The target is a bacterial acetyltransferase of the GNAT family.

Target sequence: MTPILTISQASCDEDVVAAADLIDSRDDNHHPLDRAALAKARLLLLARLDGRLVGCGAIKAGDGEVAELGYLVVASQYRRLGIGARLTQARIDWARAQGIKLLWATVRAENQASRENLLKAGWQFYGDYLSIRGTGNTIGWYVLPLQQGLDIQALMAGPIGSRTPVSQGRGAHG

Starting minibinder sequence: PEYENNPFYQEVSAEIEKVYEEYKDQGYTDEELIDIIRSEVKVKLGIPDEDSDELLELVKEFVAKQ

In silico complex, binder last:
């Protein structure tokens, strides 16, 4: 029998705990996940292969017409099977169905592989911004318009807030 | 420090104080307050995962001074 991959929405506290444990299991996770913030996600998807949790992805907490993707994790032994792409497409499909106009995501600026994957998937570089104290790594912001004709700069004004840009400016306006 | 002039740092600091004032008299421990504040501020200001460690440190520092 071919293994069956399912992607479904978290439906109970146990699902949220399982996703949180998967996120915290990453080798590059320095501090524990903010589990309360995860629990407030607009959408939390779980990928299971023959019932085994192998991945997750979320649309982070908030309301309105702009939303942030986050918490995309695929267990290391199940990578390169397209699970991450499936989770991302499922989140995009859900966002369109909800009437969300624009998605955004962040990547550390030095994470070239993730940046290249977003661009290949049709995401637009929006800009590089300083961390909270300005002493950490630069954070790259990427957007995915779900409609044509959007005023991306106006929609991103809220999410960007008072953050200090470090981009050259050409990528900051979508 | 130079980051005290950073507008986003000032915005984050103000939101930490606002959430603390909302929850401080409800019987929470310091650890519970830190968790509440970090979660509320992270959601309110759209703090990305790349900034989560800095946010946690700022919240801990704030609560410790109260």
């Amino acid at each position: 029998m071919t293994p069956i991959l399912t992607i479904s929405q978290a439906s109970c506290d146990e699902d949220v705990v399982a996703a949180a444990d998967l996120i915290d299991s990453r080798d590059d996770n320095h501090h524990p996940l903010d589990r309360a913030a995860l629990a407030k996600a607009r959408l939390l998807l779980l990928a299971r292969l023959d019932g085994r949790l192998v991945g997750c992805g979320a649309i982070k907490a908030g309301d309105g017409e702009v939303a942030e993707l986050g918490y995309l994790v695929v267990a290391s032994q199940y990578r390169r099977l397209g699970i991450g792409a499936r989770l991302t497409q499922a989140r995009i499909d859900w966002a369109r169905a909800q009437g969300i106009k624009l998605l955004w995501a962040t990547v550390r600026a030095e994470n070239q592989a993730s940046r290249e994957n977003l661009l290949k998937a049709g995401w637009q570089f929006y800009g590089d911004y300083l961390s909270i104290r300005g002493t950490g790594n630069t954070i790259g912001w990427y957007v995915l318009p779900l409609q044509q004709g959007l005023d991306i700069q106006a929609l991103m004004a809220g999410p960007i807030g008072s953050r200090t840009p470090v981009s050259q400016g050409r990528g900051a306006h979508g | 420090p130079e980051y005290e002039n950073n507008p986003f740092y000032q915005e984050v600091s103000a939101e930490i104080e606002k959430v603390y004032e909302e929850y401080k008299d409800q019987g929470y421990t310091d650890e519970e307050l830190i968790d509440i504040i970090r979660s509320e501020v992270k959601v309110k200001l759209g703090i990305p995962d790349e900034d989560s460690d800095e946010l946690l440190e700022l919240v801990k520092e704030f609560v410790a001074k109260q």

All structures and binding outcomes described here are computed predictions, not measurements.

In the starting binder, Phe8 rests on target Ile132 and Arg163, Arg38 bonds to target Pro32 and Asp34, and Asp53 touches target His31. Would you expect F8W, R38Y and D53H to loosen the binder's hold?

Yes, the predicted hold loosens. Trp8 loses a backbone hydrogen bond to target Ser162, Tyr38 merely touches Asp34, and His53 grazes His31. Losing the Arg38 salt bridge to Asp34 may contribute. The starting design remains the parent, the best design so far, from which each mutant is made.

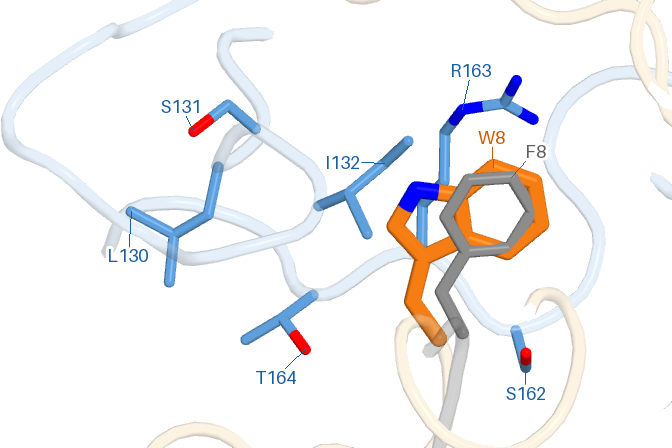
F8W near target Ile132, Ser162 and Arg163, with the old side chain gray, the new one orange and target residues blue. Here and below, any dashes link polar atoms that lie close in one sampled model; the description keeps to bonds found in a majority of the models.

Binder Pro7 hydrogen-bonds through its backbone to target Ser162, and Ser39, in helix 2, bonds to target Ala37 and Lys40. Which direction does affinity move with P7L and S39Q?

Sharply downward, in the prediction. Leu7 lies against Ser162 and Gln39 against target Asp34, without the former hydrogen bonds. Extra bulk is probably a poor substitute for those polar links, and neither mutation is kept.

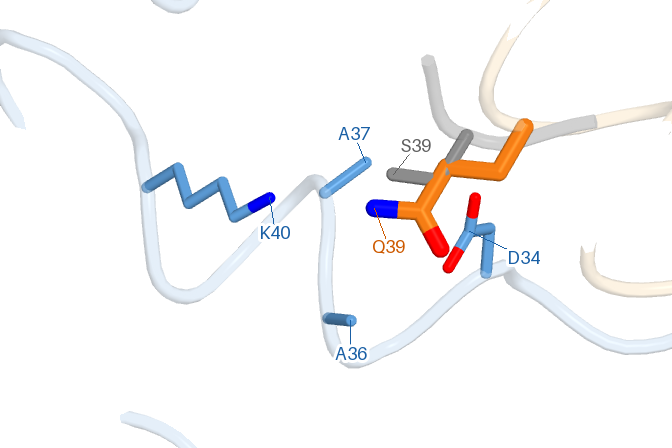
S39Q beside target Asp34, Ala37 and Lys40.

Binder Arg38 pairs with target Asp34, while Asp53 meets target His31. Had the parent carried R38L and D53A, would it hold the target more firmly?

No, it is predicted to hold less firmly, so the parent stays. Ala53 still touches His31, but Leu38 hardly reaches Asp34. As with tyrosine here, the likely cost is losing a positive, hydrogen-bonding side chain beside an acidic residue.

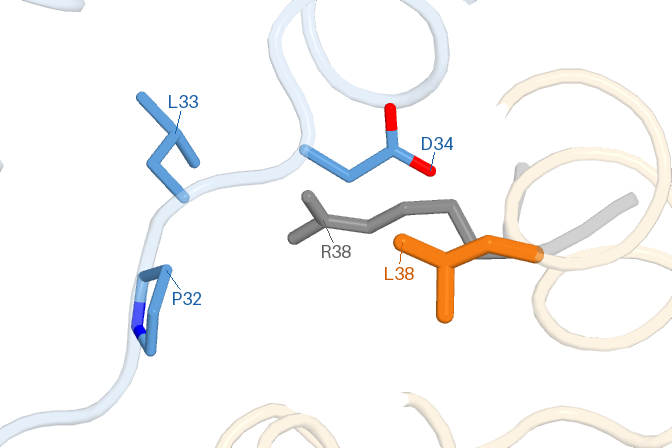
R38L beside target Pro32, Leu33 and Asp34.

Binder Val43, in helix 2, touches target Ala61, and Asp51, in the following loop, lies against target Ser131 and Ile132. Is binding increased, decreased or unchanged by V43I and D51N?

Predicted binding is increased, and this mutant becomes the parent. Ile43 reaches target Ala37 and Lys40 as well as Ala61. Asn51 sits against target Ser131 and Ile139 and hydrogen-bonds to the Asn137 backbone. Fuller nonpolar packing could help, as could an amide that donates a hydrogen bond where aspartate cannot.

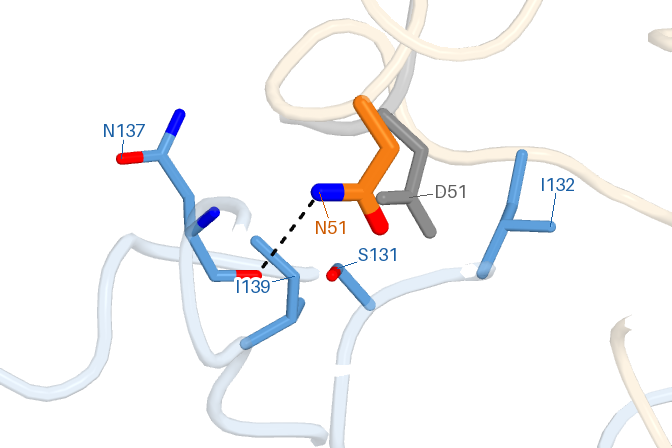
D51N among target Ser131, Ile132, Asn137 and Ile139.

Binder Lys42 touches target Asp34 and Ala37, close to the like charge of target Lys60. Gly46 makes a backbone hydrogen bond to target Arg163, and the binder's own Lys60 has no lasting contact. Would you expect K42N, G46L and K60Q to loosen the hold?

No, the modelled hold tightens, and all three mutations carry forward. Asn42 hydrogen-bonds to Asp34, while Leu46 keeps the backbone bond and settles against target Trp104 and Pro159. Gln60 stays off the interface. Relief of charge repulsion and coverage of a nonpolar patch are both plausible reasons.

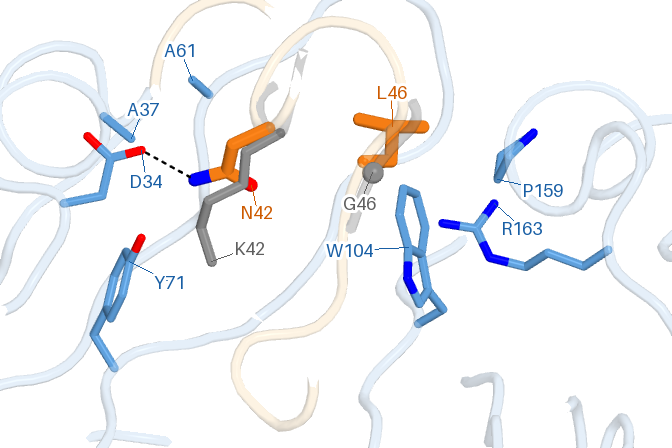
G46L and K42N with target Asp34, Trp104, Pro159 and Arg163.

Binder Asn6, in the opening loop, bonds to the backbone of target Ile132. Glu17 has no stable partner on the target, and Ile43 contacts target Ala37, Lys40 and Ala61. Which way does affinity move with N6L, E17K and I43M?

Upward, by prediction, making this mutant the parent. Leu6 leans on target Arg133, which also gains a salt bridge from binder Glu54. Met43 keeps the same neighbours, and Lys17 finds none. Closer enclosure of Arg133 may explain the gain, though no single mutation can be credited.

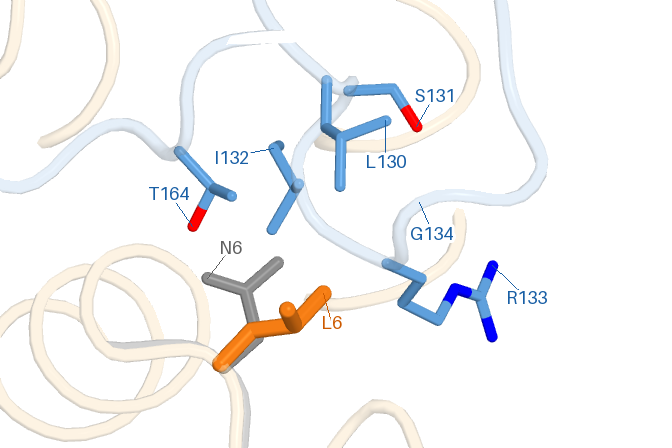
N6L beside target Ile132, Arg133 and Gly134.

Binder Val12 touches target Ile132. In the loop between helices 2 and 3, Pro48 and Glu50 both rest on target Thr106 and Ile139, and Glu50 hydrogen-bonds to Thr106. With V12W, P48W and E50V, would the binder hold more firmly?

No, the predicted hold is far weaker, and the parent stays. The mutant cannot be placed reliably on the target, so its contacts are unknown. Two tryptophans may crowd the interface, and valine cannot supply glutamate's side-chain hydrogen bond.

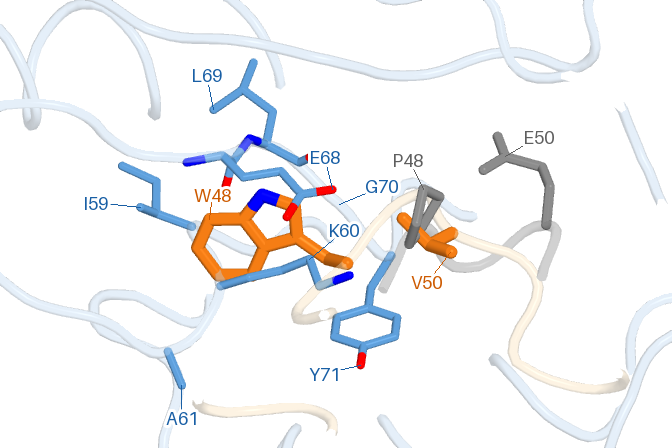
P48W and E50V, with the mutant laid onto the parent's pose, near target Lys60, Glu68 and Tyr71.

Binder Val12 and Leu55 both contact target Ile132, while Glu61 forms a salt bridge with target Arg133. How would you classify binding after V12L, L55E and E61I: increased, decreased or unchanged?

Greatly decreased, as computed, so the mutant is dropped. Leu12 still meets Ile132, but Glu55 only brushes it and Ile61 has no steady contact. Placing a charge beside a nonpolar side chain while removing one from beside arginine probably mismatches both sites.

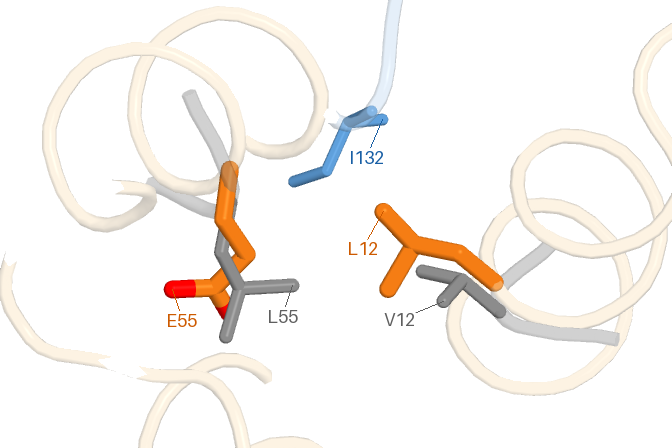
V12L and L55E around target Ile132.

Along binder helix 3, Asp53 touches target His31, and Glu57 and Glu61 pair with target Arg133. Would you expect D53S, E57Q and E61S to loosen the hold?

Yes, the predicted hold loosens greatly, and none is kept. All three new residues lack a lasting target contact. They are polar but neutral, which suggests that this helix needs negative charge opposite Arg133.

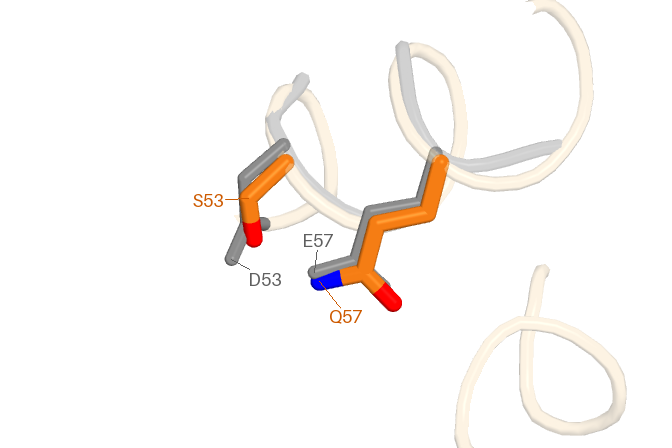
D53S and E57Q, with the parent laid onto the mutant's pose and no target residue near enough to draw.

Binder Asn42 hydrogen-bonds to target Asp34, and Pro48 rests on target Thr106 and Ile139. In which direction do N42H and P48Q move affinity?

Predicted affinity moves downward, leaving the parent in place. His42 only skims target Asp34, Lys60 and Tyr71. Gln48 touches target Thr106 and Trp141 and bonds to Arg163. These additions apparently cannot repay the lost Asp34 bond or the rigidity that proline gives a loop.

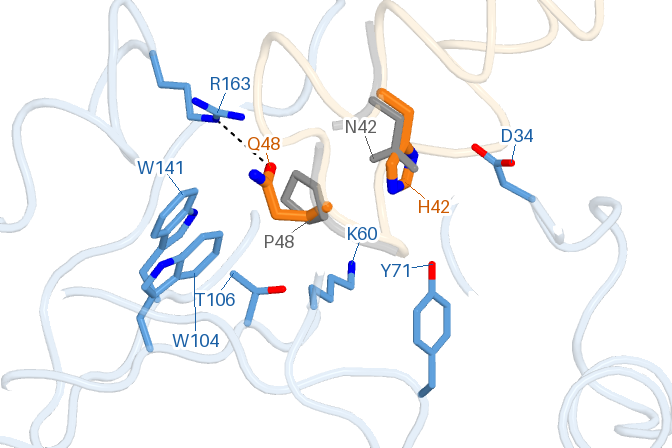
P48Q and N42H with target Asp34, Thr106, Trp141 and Arg163.

Binder Met43 lies across target Ala37, Lys40 and Ala61. Leu45 and Leu46 bond through their backbones to target Arg163, and Leu46 covers target Trp104 and Pro159. Had the parent carried M43D, L45I and L46I, would its grip be firmer?

No, the modelled grip is weaker, and the mutant is set aside. Asp43 forms a salt bridge with Lys40 but leaves both alanines. Ile45 loses its bond, while Ile46 preserves leucine's contacts. The new charge pair may be worth less than the packing and hydrogen bonding given up.

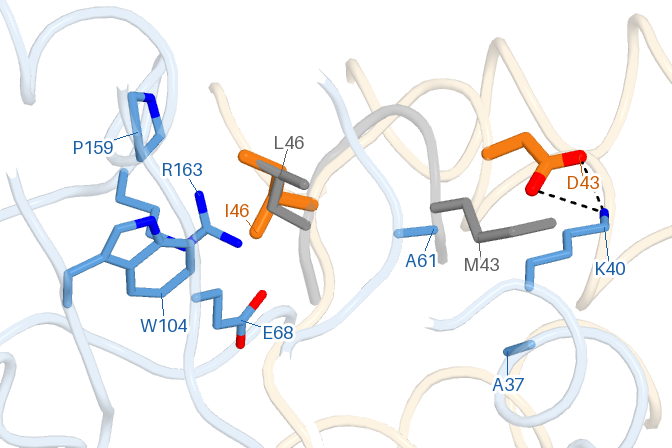
L46I and M43D with target Ala37, Lys40, Trp104 and Pro159.

Binder Leu6 leans on target Arg133, and Asn51 bonds to the backbone of target Asn137. Do L6N and N51L leave binding increased, decreased or unchanged?

Decreased, according to the prediction, so neither is adopted. Asn6 recovers its bond to the target Ile132 backbone in place of the Arg133 contact. Leu51 still touches target Ser131 and Ile139, but its side chain cannot hydrogen-bond. Either exchange could be responsible, since each removes a contact that accompanied an earlier gain.

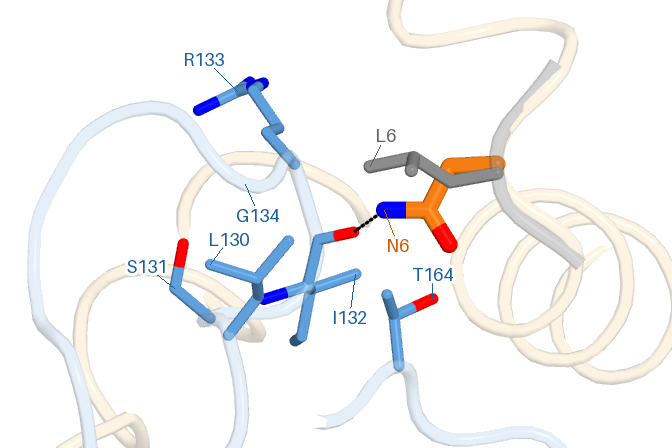
L6N near target Ser131, Ile132 and Arg133.

Binder Leu6 and Glu61 both engage target Arg133, and Glu11, in helix 1, hydrogen-bonds to target Ser162. Would you expect L6M, E11N and E61R to loosen the hold?

Yes, the computed hold is much looser, and the parent stands. Met6 spreads over target Leu130, Arg133 and Gly134, and Asn11 keeps the Ser162 bond. Arg61, however, puts a positive charge next to Arg133. Turning attraction into repulsion is the likeliest cause.

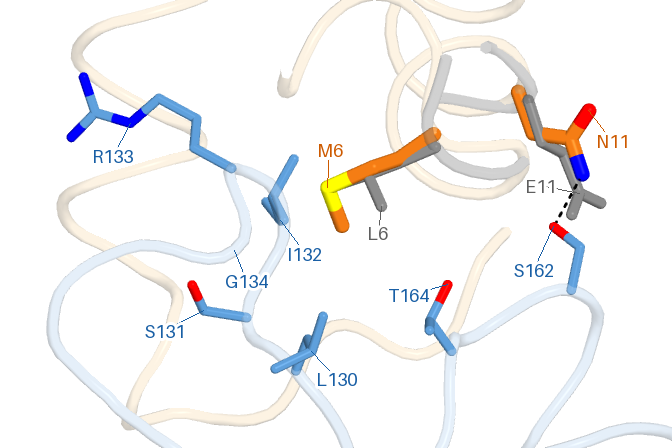
L6M and E11N with target Leu130, Arg133, Gly134 and Ser162.

Binder Asp49 pairs with target Lys60 and touches Tyr71, Asn51 bonds to target Asn137, and Glu57 pairs with target Arg133. Where does affinity go with D49Y, N51V and E57L?

Predicted affinity falls steeply, and the mutations are discarded. No trustworthy arrangement of the complex emerges, so new contacts cannot explain the fall. Chemically, the replacements are unable to reproduce the parent's salt bridges or its amide hydrogen bond, which may be enough to unseat the binder.

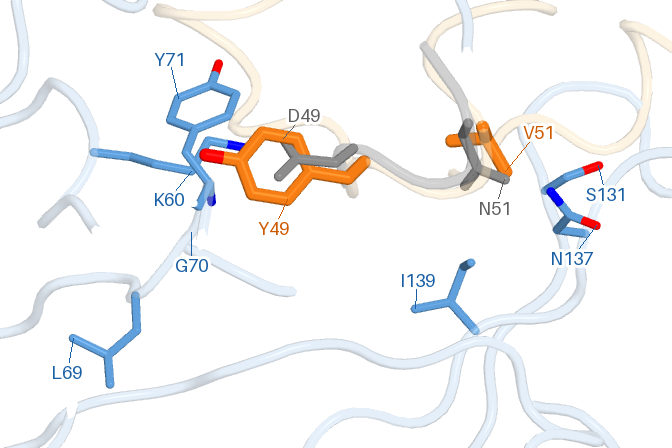
D49Y and N51V, with the mutant laid onto the parent's pose, near target Lys60, Tyr71, Asn137 and Ile139.

Binder Leu6 contacts target Arg133, and Met43 covers target Ala37, Lys40 and Ala61. Would a binder carrying L6D and M43D hold on more firmly?

No, it is expected to hold less firmly, and the parent is retained. Asp6 finds no steady partner, and Asp43 makes only a salt bridge to Lys40. Arginine and lysine have hydrocarbon stems as well as charged tips, and these two binder positions seem better suited to nonpolar packing.

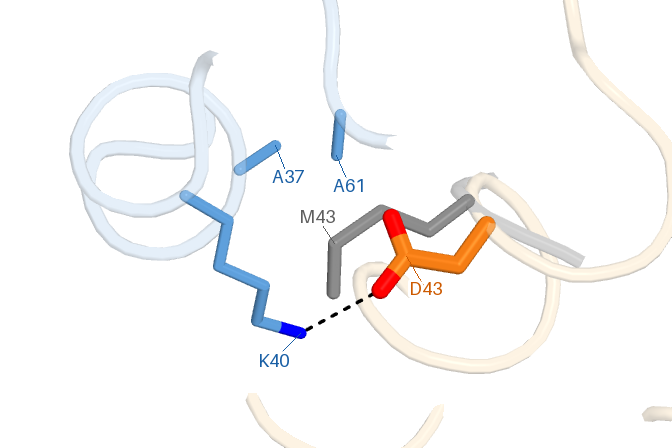
M43D beside target Ala37, Lys40 and Ala61.

In the parent, Ser39 now hydrogen-bonds to target Asp34, and Pro48 sits on target Thr106 and Ile139. Would you class binding with S39Q and P48I as increased, decreased or unchanged?

Strongly decreased in the model, so neither carries forward. Both new residues lack stable target contacts, and binder Arg38 loses its bond to target Pro32. Every mutant altering Ser39 or Pro48 fares worse, suggesting that compact residues suit these sites, although neither is changed alone.

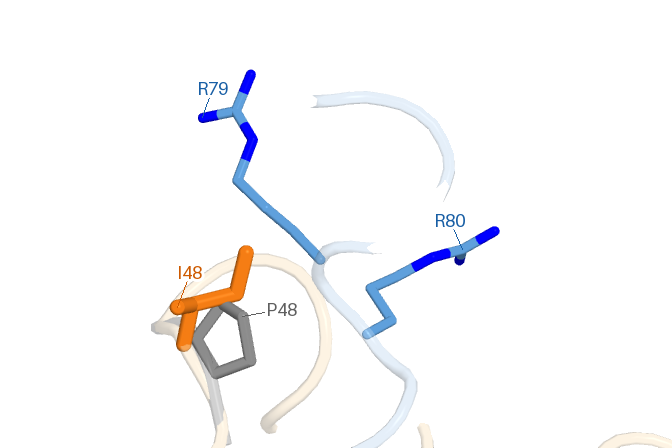
P48I, with the parent laid onto the mutant's pose, near target Arg79 and Arg80.

Binder Arg38 bonds to the backbone of target Pro32 and Leu33, Asp49 pairs with target Lys60, and Leu56 has no regular target contact. Would you expect R38I, D49Q and L56F to loosen the hold?

Yes, it is predicted to loosen by a wide margin, and the parent stays. Ile38 only rests on target Asp34. Gln49 touches target Tyr71 and makes a backbone bond to Glu68, but lacks the salt bridge. Phe56 reaches target His31, probably too little to offset the lost polar anchors.

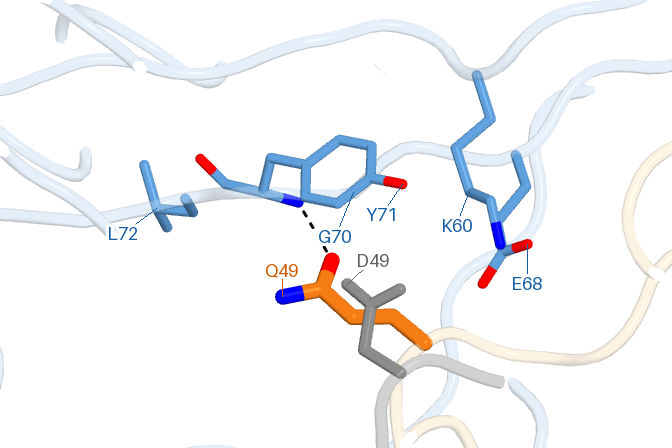
D49Q among target Lys60, Glu68 and Tyr71.

Binder Tyr3 lies against target Arg133, with which Glu54 and Glu57 form salt bridges. Glu54 also hydrogen-bonds to target Ser131 and the backbone of Ile132 and Arg133. Which direction does affinity take with Y3W, E54S and E57Q?

Far downward, as predicted, and the mutant is not kept. Trp3 still meets Arg133, but Ser54 scarcely reaches the target and Gln57 has no lasting contact. Serine is probably too short to rebuild the Glu54 network, and neither it nor glutamine supplies a charge.

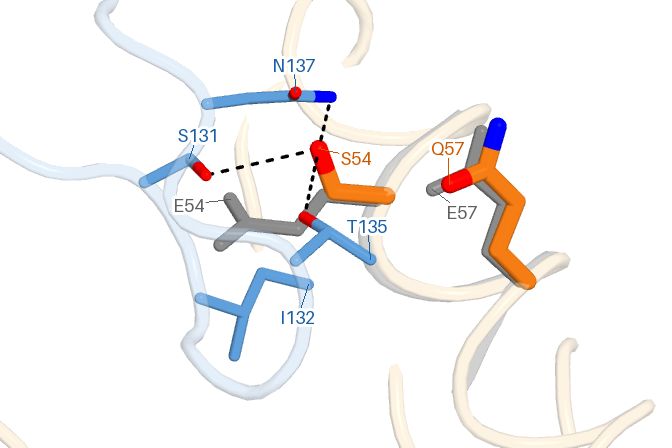
E54S and E57Q, with the parent laid onto the mutant's pose, near target Ser131, Ile132, Thr135 and Asn137.

The best design overall carries N6L, E17K, K42N, V43M, G46L, D51N and K60Q. It is predicted to bind far better than the start, with a confidently modelled interface.

Final sequence: PEYENLPFYQEVSAEIKKVYEEYKDQGYTDEELIDIIRSEVNMKLLIPDENSDELLELVQEFVAKQ

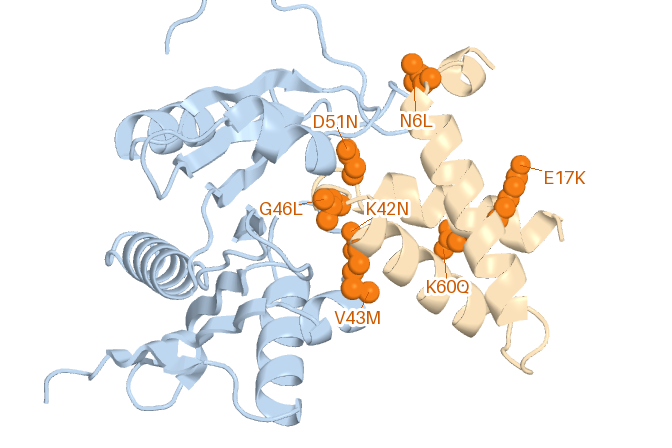
The whole final complex, with the target pale blue, the binder pale orange and side chains that differ from the start as orange spheres.

The predictions favor a binder that surrounds target Ile132 and Arg133. Binder Phe8, Tyr9, Val12, Leu55 and Leu58 give Ile132 a nonpolar setting, while Tyr3 and Leu6 lie against Arg133 and Glu54, Glu57 and Glu61 meet its charge.

Along binder helix 2, they favor hydrogen-bonding Arg38, Ser39 and Asn42 facing target Pro32 to Asp34, with nonpolar Met43 over target Ala37 and Ala61. The following loop does best with Leu46 on target Trp104 and Pro159, compact Pro48 and polar Glu50 at target Thr106, acidic Asp49 at target Lys60, and the Asn51 amide at target Asn137.

Because the mutations come in groups, each preference is an inference, and binder Lys17 and Gln60 may simply be passengers. The predictions argue against neutralizing or reversing the acidic face of helix 3, putting charges at nonpolar packing positions, enlarging binder Ser39 or Pro48, and trading well-placed hydrogen bonds for hydrophobic bulk.